Design review: an antibody Fv against a helix-turn-helix regulator from Vibrio parahaemolyticus

The target was a helix-turn-helix transcriptional regulator from Vibrio parahaemolyticus, and the sequence used may be a single domain of it. Proteins of this family typically bind DNA. The binder was an antibody Fv, one heavy-chain and one light-chain variable domain. Every structure here was computed, and each change in binding reflects how a structure prediction model rated that variant's interface; nothing was measured.

Target sequence: MELSKPTKLLATGKVLELLGVSRSSLDKLGQDGKFPKPLRVVKNRNSWPDSEVRMMILVFSSDASDDVIKSKVKEIEEARKGLI

Starting binder: VH: DVQLQESGPSLVKPSQTLSLTCSVTGDSITNDDWSWIRKFPGNRLEYMGYVHESGSAYYNPSLKSRISITRDTSKNQYYLDLNSVTTEDTATYYCANDELDYWGQGTLVTVSA VL: DIVLTQSPATLSVTPGNSVSLSCRASQSVYVFLHWYQQKSHESPRLLIKFAKRLESGIPSRFSGSGSGTDFTLSINSVETEDFGMYFCQQDELLPYTFGGGTKLEIK

Computed backbone of the complex, before any changes:
């Protein structure tokens, strides 16, 4: 039986490593609506579910247009609301 | 710099428990998930499982509950226990981080009467 | 389990020539396929992450391509230090699995 890896929350440093980008690039992606906004589980500490980060890696790897990227980010953020 | 180092016996008798330690330096083991992988004679690699940063674990079903992966955060170490070993468990055992980009040097464990 | 099938099992090459190594997955792993090099008596060394991303410190003669089920590791102008085993590995689905490897050896 194959089991899914438990979802975990990634800190900024891990996200930068996985994406292969600088802090400033991640900040710009977020500002442009091209990356999901972080969750703040602990005050002043950004985190992201690893499933969302992996989904964005897939989207970036597909040469998707900016419109497709932004649309996917909105889908991800709307899905979070359903979980609250 | 994260560094991992396996330690434990190099020879284990059939039916006994194989117990290995991975010592981690350069990061706290509470900051990542930590894996065990083994390489059989003939170059076949098998992912064995991990211990999550919360302390819970995942085990490859192929090991049929013979496996336990635990940790001691005060020692910054995590452990592999594989019980009821046979000669087919002879392999080089590696510890590694979650992304499998930091590996220990590996330790050969031979299971022999 | 996702089976990764690497071919060929052994690849003999004269240094200076270019080679391609194949990895095929039994179901889509999207881009979550990674390439490792392992030389005798060493631990695996990550070369390529996410099918195409060259890891820091890895020579640019290495490159990766593919997505879904078919993946290729390419080495342009093989050097003597490149001989050894090459493994693909997927982390799309637990348990993570490795390919059977390709041995790159001097012709």
């Amino acid at each position: 039986m194959e089991l899914s890896k438990p979802t975990k929350l990634l800190a900024t440093g891990k996200v930068l490593e996985l994406l292969g980008v600088s802090r400033s690039s991640l900040d710009k992606l977020g500002q442009d609506g091209k990356f999901p906004k972080p969750l703040r589980v602990v005050k002043n500490r950004n985190s992201w579910p690893d499933s969302e980060v992996r989904m964005m890696i897939l989207v970036f790897s597909s040469d998707a247009s900016d419109d497709v990227i932004k649309s996917k980010v909105k889908e991800i953020e709307e899905a979070r609301k359903g979980l609250i | 710099d994260v560094q991992l180092q396996e330690s434990g016996p190099s020879l284990v008798k059939p039916s006994q428990t194989l117990s290995l330690t991975c010592s981690v330096t350069g990061d706290s083991i509470t900051n990542d998930d930590w894996s065990w992988i083994r390489k059989f004679p003939g170059n076949r690699l098998e992912y064995m499982g991990y211990v999550h940063e919360s302390g819970s674990a995942y085990y490859n079903p192929s090991l049929k509950s013979r496996i336990s992966i635990t940790r001691d955060t005060s020692k910054n170490q995590y452990y592999l226990d594989l019980n009821s070993v046979t000669t087919e468990d002879t392999a080089t055992y590696y510890c590694a981080n979650d992304e499998l980009d930091y590996w220990g040097q590996g330790t050969l464990v031979t299971v022999s009467a | 389990d996702i089976v990764l099938t690497q071919s060929p099992a052994t690849l003999s090459v004269t240094p200076g020539n270019s080679v391609s190594l194949s990895c095929r997955a039994s179901q889509s792993v999207y881009v979550f396929l990674h390439w490792y090099q392992q030389k005798s008596h060493e631990s695996p060394r990550l070369l390529i992450k996410f099918a195409k991303r060259l890891e820091s410190g890895i020579p640019s003669r290495f490159s990766g391509s593919g997505s879904g089920t078919d993946f290729t590791l390419s080495i342009n102008s093989v050097e003597t230090e490149d001989f050894g085993m090459y493994f693909c590995q997927q982390d799309e689905l637990l348990p993570y699995t490795f390919g059977g490897g390709t041995k790159l050896e001097i012709k």

Residues are numbered sequentially along each chain as shown, not by an antibody scheme. The site combined a charged side and a greasy side. Target Lys5, Lys8 and Lys14 offered positive charge, with Pro6 nearby. Target Leu18, Leu19, Ile57 and Leu58 offered nonpolar surface, and Arg54 and the acids Glu17 and Asp50 lay among them. In the starting model, heavy-chain Asp32, Asp98 and Glu99 formed salt bridges with the lysines. Light-chain Tyr30, Val31 and Phe50 covered much of the nonpolar surface, while light-chain Phe32 and Asp91 met Arg54. Each round below was judged against the best design so far.

Round 1. The replacement was heavy-chain Glu99Tyr, in CDR-H3. Computed for Glu99Tyr: tighter binding to the target. Glu99 had packed against target Lys14 and formed a salt bridge with it. Tyr99 gave up that charge pairing but lay against Lys8, Lys14 and Leu18. A likely reason is that a large aromatic side chain could use the nonpolar surface of Leu18 as well as the lysines, which a short acid could not. The variant became the best design so far.

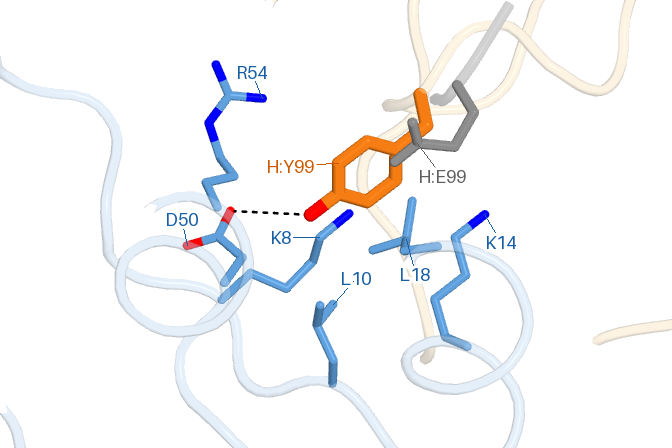
Heavy-chain Glu99Tyr, with the old side chain in gray, the new one in orange and target residues, including Lys8, Lys14 and Leu18, in blue. Throughout, dashed lines are the polar contacts of just the one model drawn; only those that persist from model to model count as bonds in the text.

Round 2. The replacement was light-chain Phe50Tyr, in CDR-L2. The predicted affinity of the Phe50Tyr variant, set against the best design so far, came out even. Phe50 had packed on target Leu18 and Ile57; Tyr50 kept only the Ile57 contact, and light-chain Tyr96 lost a hydrogen bond to Lys5. The two side chains are both aromatic and close in size, which may be why the change cost nothing overall. The best design so far stayed as it was, with Phe50.

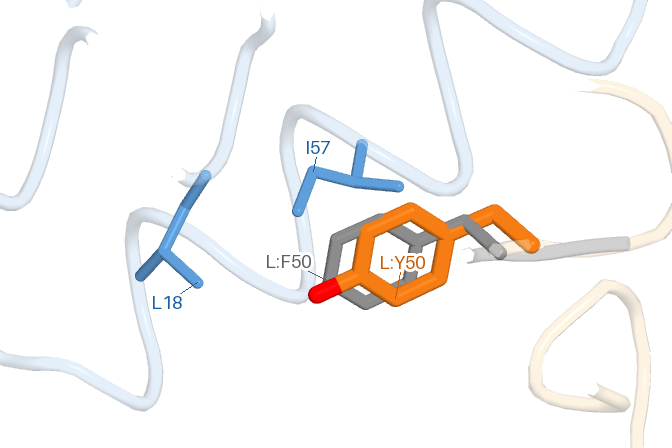
Light-chain Phe50Tyr beside target Leu18 and Ile57.

Round 3. The replacement was light-chain Tyr30Leu, in CDR-L1. In the Tyr30Leu variant, the interaction with the target was predicted to be strengthened. Tyr30 had packed on target Leu58, and Leu30 did the same, although the Tyr96 hydrogen bond to Lys5 was again absent. The contact list does not show a clear gain; one inference is that a fully nonpolar side chain suited Leu58 better than one carrying a hydroxyl. Leu30 was carried forward.

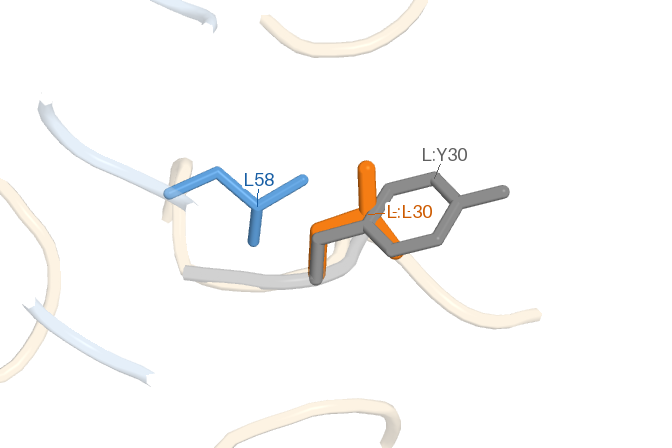
Light-chain Tyr30Leu beside target Leu58.

Round 4. The replacement was heavy-chain Asp98Pro, in CDR-H3. Carrying Asp98Pro, the binder was expected to attach to the target less firmly. Asp98 had formed salt bridges with target Lys5 and Lys8, despite lying near the like-charged Asp50. Pro98 had no lasting contact with the target, and heavy-chain Asp33, Tyr50 and His52 also lost contacts with Lys5 or Pro6. Proline has no charge to offer the lysines, which probably accounts for at least part of the loss. The replacement was not kept.

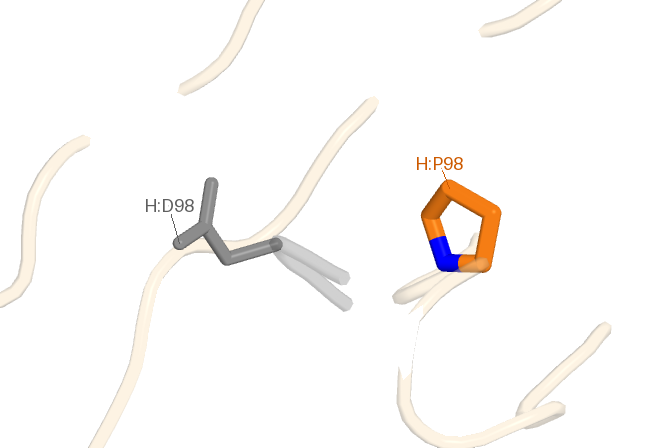
Heavy-chain Asp98Pro, with the old binder laid onto the new pose and no target residue close enough to be drawn.

Round 5. The replacement was light-chain Phe50Trp, in CDR-L2. The calculations indicated that Phe50Trp disfavored complex formation with the target. Trp50 kept the contact with target Ile57 but not the one with Leu18, while light-chain Glu92 gained a salt bridge with Arg54. The lost Leu18 contact cannot be the whole story, since Tyr50 had lost it too and come out even. The greater bulk of tryptophan may have been harder to accommodate. Phe50 remained.

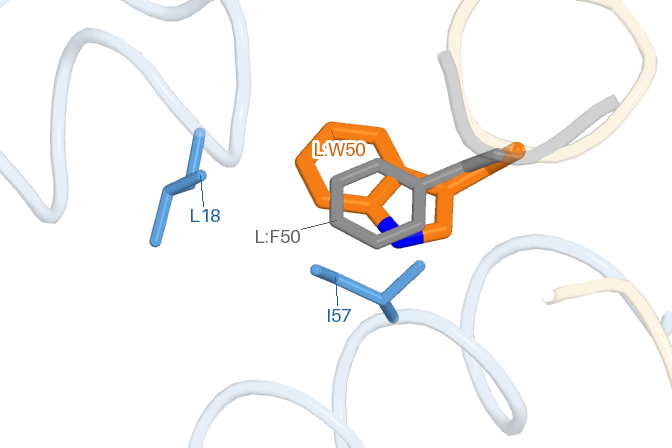
Light-chain Phe50Trp beside target Leu18 and Ile57.

Round 6. The replacement was heavy-chain Tyr99Met, at the CDR-H3 position changed in round 1. According to the structural model, Tyr99Met decreased binding to the target. Tyr99 had packed on target Lys14 and Leu18; Met99 held on to Leu18 alone. Heavy-chain Asp32 and Asp33 gained salt bridges with Lys14 and Lys8, but Asp101 lost one with Lys14. Methionine is nonpolar but lacks the aromatic ring, which may be what the site missed. The best design so far kept Tyr99.

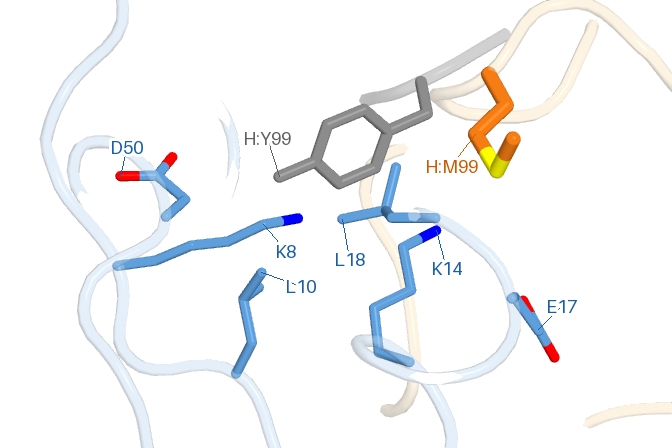
Heavy-chain Tyr99Met near target Lys14, Leu18 and Asp50.

Round 7. The replacement was heavy-chain Tyr58Trp, in CDR-H2. Computed for Tyr58Trp: unaltered binding to the target. Tyr58 had touched target Leu3 in the starting model, but in the best design so far it made no steady contact, and neither did Trp58. A side chain at the margin of the interface would be expected to matter little when one aromatic group is exchanged for another. Tyr58 was retained.

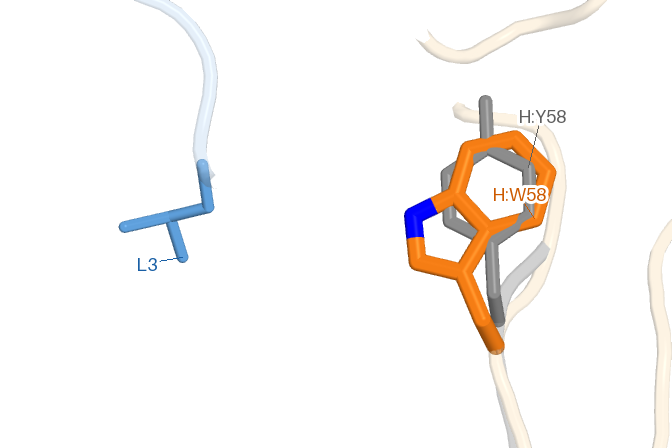
Heavy-chain Tyr58Trp, with target Leu3 nearby.

Round 8. Two light-chain replacements were made together, Leu30Glu in CDR-L1 and Glu55Gln in CDR-L2. The predicted affinity of the double variant, set against the best design so far, came out behind. Glu30 was still modelled against target Leu58, and position 55 had no steady target contact before or after. Light-chain Leu94 lost its packing on Lys5. A charged group is a poor match for a leucine, which may have contributed, but the pair was not separated. Neither replacement was kept.

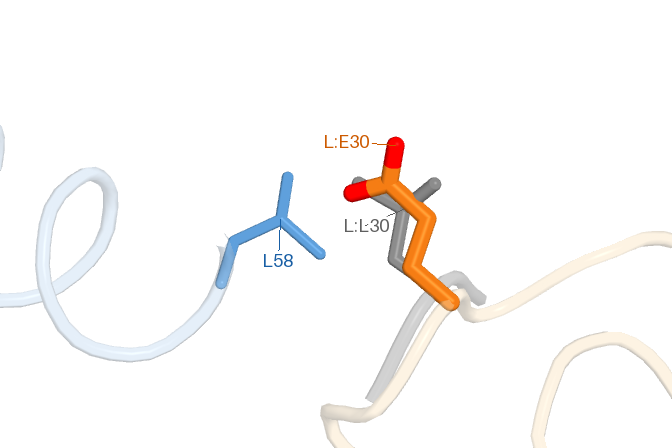
Light-chain Leu30Glu beside target Leu58.

Round 9. The replacement was light-chain Phe50Leu, in CDR-L2. In the Phe50Leu variant, the interaction with the target was predicted to be weakened. Leu50 packed on target Ile57 but not Leu18, as Tyr50 and Trp50 had. Light-chain Val31 also lost its contact with Leu58. Leucine is nonpolar but smaller than phenylalanine and not aromatic, so it probably covered this patch less well. Phe50 stayed in place.

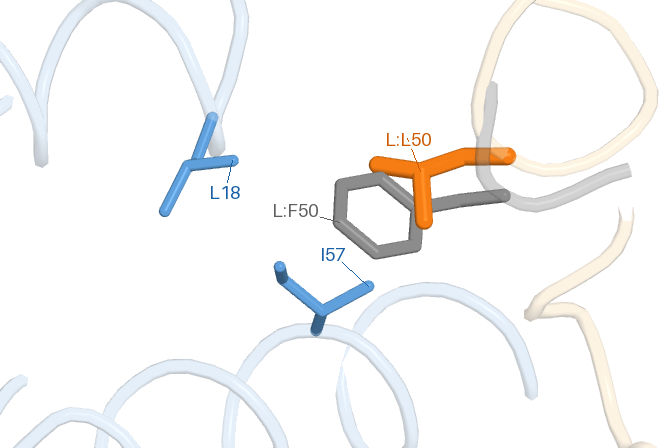
Light-chain Phe50Leu beside target Leu18 and Ile57.

Round 10. The replacement was heavy-chain Asp33Asn, in CDR-H1. Carrying Asp33Asn, the binder was expected to attach to the target more firmly. Asp33 had formed a salt bridge with target Lys5, whereas Asn33 made only slight contact with Lys8. Light-chain Tyr96 regained a hydrogen bond to Lys5. Losing a salt bridge does not obviously explain a gain; perhaps removing one negative charge eased crowding with neighboring Asp32. Asn33 joined the best design so far.

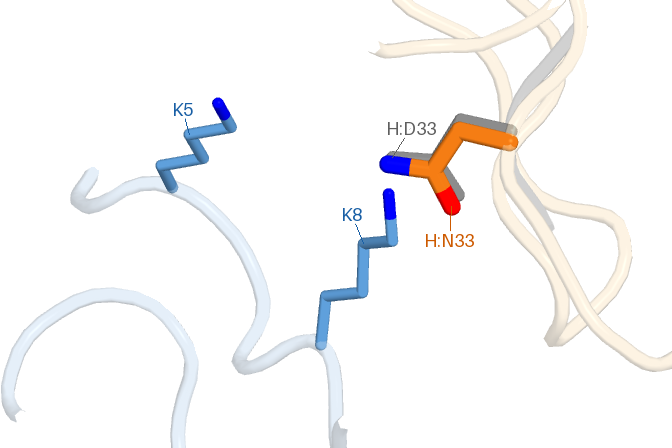
Heavy-chain Asp33Asn near target Lys5 and Lys8.

Round 11. The replacement was heavy-chain His52Gln, in CDR-H2. The calculations indicated that His52Gln disfavored complex formation with the target. The His52 side chain had packed on target Pro6 and hydrogen-bonded to the backbone of Thr7; Gln52 only grazed Lys8. Heavy-chain Glu53 lost its contacts with Lys8 and the Leu9 backbone, while Tyr99 gained a hydrogen bond to Asp50. The lost contacts around CDR-H2 plausibly outweighed that gain. His52 was kept.

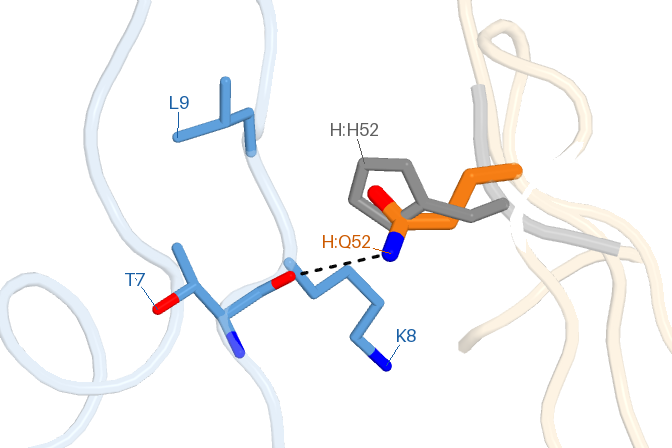
Heavy-chain His52Gln near target Thr7, Lys8 and Leu9, with the old binder laid onto the new pose.

Round 12. Two heavy-chain replacements were made together, Tyr58Ala in CDR-H2 and Asp98Ala in CDR-H3. According to the structural model, the pair decreased binding to the target by a large margin. Tyr58 had no steady target contact beforehand, while Asp98 packed on target Lys8 and formed a salt bridge with it. The model could not place either alanine reliably, so their new contacts cannot be read. Loss of the acid facing Lys8 is a reasonable suspect, though the two changes were not tested apart. Both were dropped.

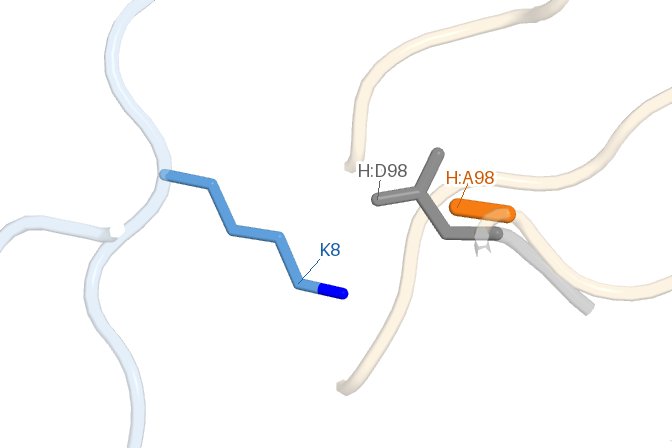
Heavy-chain Asp98Ala near target Lys8.

Round 13. Two replacements were made together, heavy-chain Tyr99Asp in CDR-H3 and light-chain Leu94Pro in CDR-L3. Computed for the pair: much weaker binding to the target. Tyr99 had packed on target Lys14 and Leu18; Asp99 formed a salt bridge with Lys14 instead. Leu94 had packed on Lys5, and Pro94 made no steady contact. Light-chain Arg53 also lost its hydrogen bond to the Leu19 backbone. A small acid offers little to Leu18, but the shares of the two replacements cannot be told apart. Neither was carried forward.

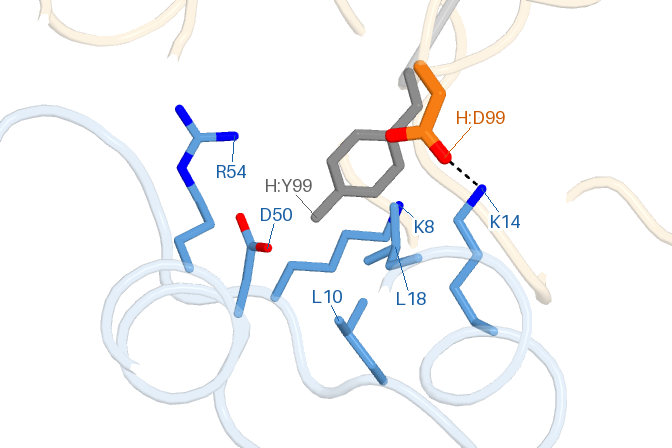
Heavy-chain Tyr99Asp near target Lys14, Leu18 and Asp50.

Round 14. The replacement was light-chain Phe32Met, in CDR-L1. The predicted affinity of the Phe32Met variant, set against the best design so far, came out behind. Both side chains packed on target Arg54, and the only other listed change was the loss of heavy-chain Glu53 packing on Lys8. An aromatic ring can interact favorably with the positive charge of arginine, and methionine lacks one, which may explain the difference. Phe32 remained.

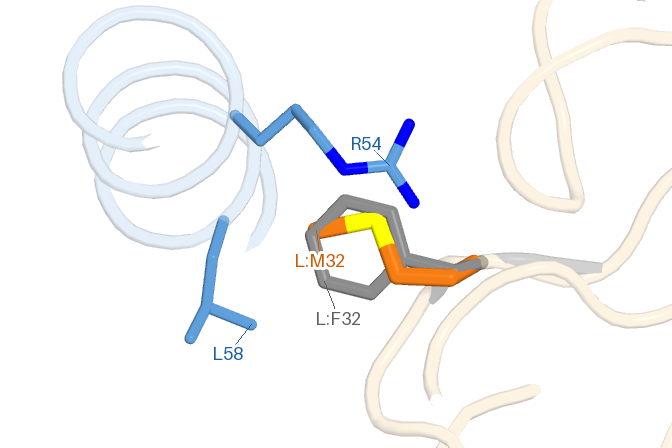
Light-chain Phe32Met near target Arg54 and Leu58.

Round 15. Two replacements were made together, heavy-chain His52Gln in CDR-H2 and light-chain Arg53Met in CDR-L2. In the double variant, the interaction with the target was predicted to be strengthened. Gln52 made only slight contact with target Pro6, and heavy-chain Glu53 again lost its contacts with Lys8 and the Leu9 backbone. The Arg53 side chain had hydrogen-bonded to the backbone of Leu18 and Leu19 and packed on Leu19; Met53 kept only the packing. Heavy-chain Tyr99 now packed on Asp50 and hydrogen-bonded to it. Since His52Gln alone had come out behind, Met53 probably mattered, perhaps because it is uncharged and suits a leucine, but it was never tried by itself. Both replacements were accepted.

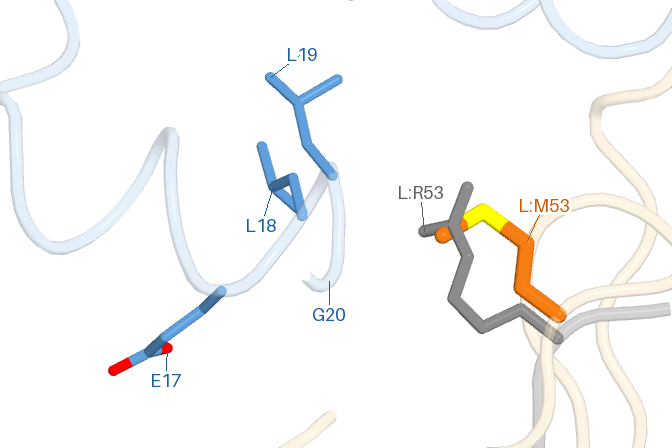
Light-chain Arg53Met near target Glu17, Leu18, Leu19 and Gly20.

The overall best design was therefore the round 15 variant. It carried heavy-chain Asp33Asn, His52Gln and Glu99Tyr with light-chain Tyr30Leu and Arg53Met, and its predicted binding was far stronger than that of the starting binder.

Final binder: VH: DVQLQESGPSLVKPSQTLSLTCSVTGDSITNDNWSWIRKFPGNRLEYMGYVQESGSAYYNPSLKSRISITRDTSKNQYYLDLNSVTTEDTATYYCANDYLDYWGQGTLVTVSA VL: DIVLTQSPATLSVTPGNSVSLSCRASQSVLVFLHWYQQKSHESPRLLIKFAKMLESGIPSRFSGSGSGTDFTLSINSVETEDFGMYFCQQDELLPYTFGGGTKLEIK

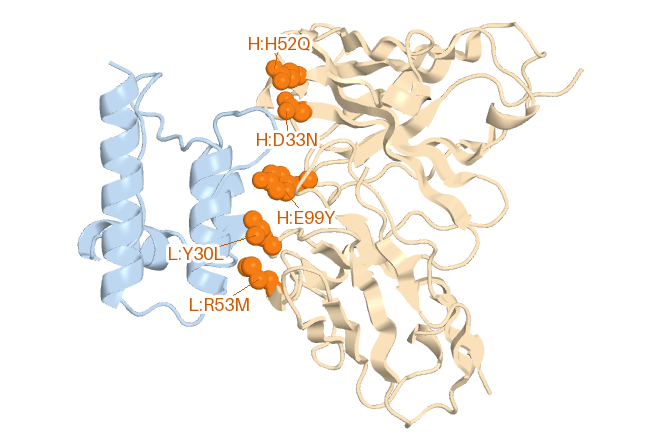
The whole final complex, with the target in pale blue, the binder in pale orange and the side chains that differ from the start as orange spheres.

For this target, the predictions favored a binder that met the lysines with a few well-placed acids and the leucines with nonpolar or aromatic side chains. Heavy-chain position 98 called for aspartate, facing target Lys5 and Lys8: proline was worse, and alanine was far worse when combined with Tyr58Ala. More acid was not always better, since asparagine outranked aspartate at heavy-chain position 33.

Heavy-chain position 99 favored tyrosine, which reached Leu18 and, in the final model, Asp50. Glutamate and methionine ranked below it, as did aspartate in a paired test. Light-chain position 50 needed an aromatic side chain of moderate size over Ile57: phenylalanine and tyrosine were equivalent, while tryptophan and leucine fell behind. Light-chain position 32 favored phenylalanine over methionine against Arg54.

Light-chain position 30 favored leucine against Leu58. Glutamate there is best avoided, though it was tested only alongside Glu55Gln. Methionine at light-chain position 53, next to Leu19, looked promising but was seen only with His52Gln, a replacement that was unfavorable alone. Heavy-chain position 58 tolerated tryptophan and seems a poor place to look for gains from aromatic exchanges. Testing Arg53Met on its own would settle the largest open question in this design.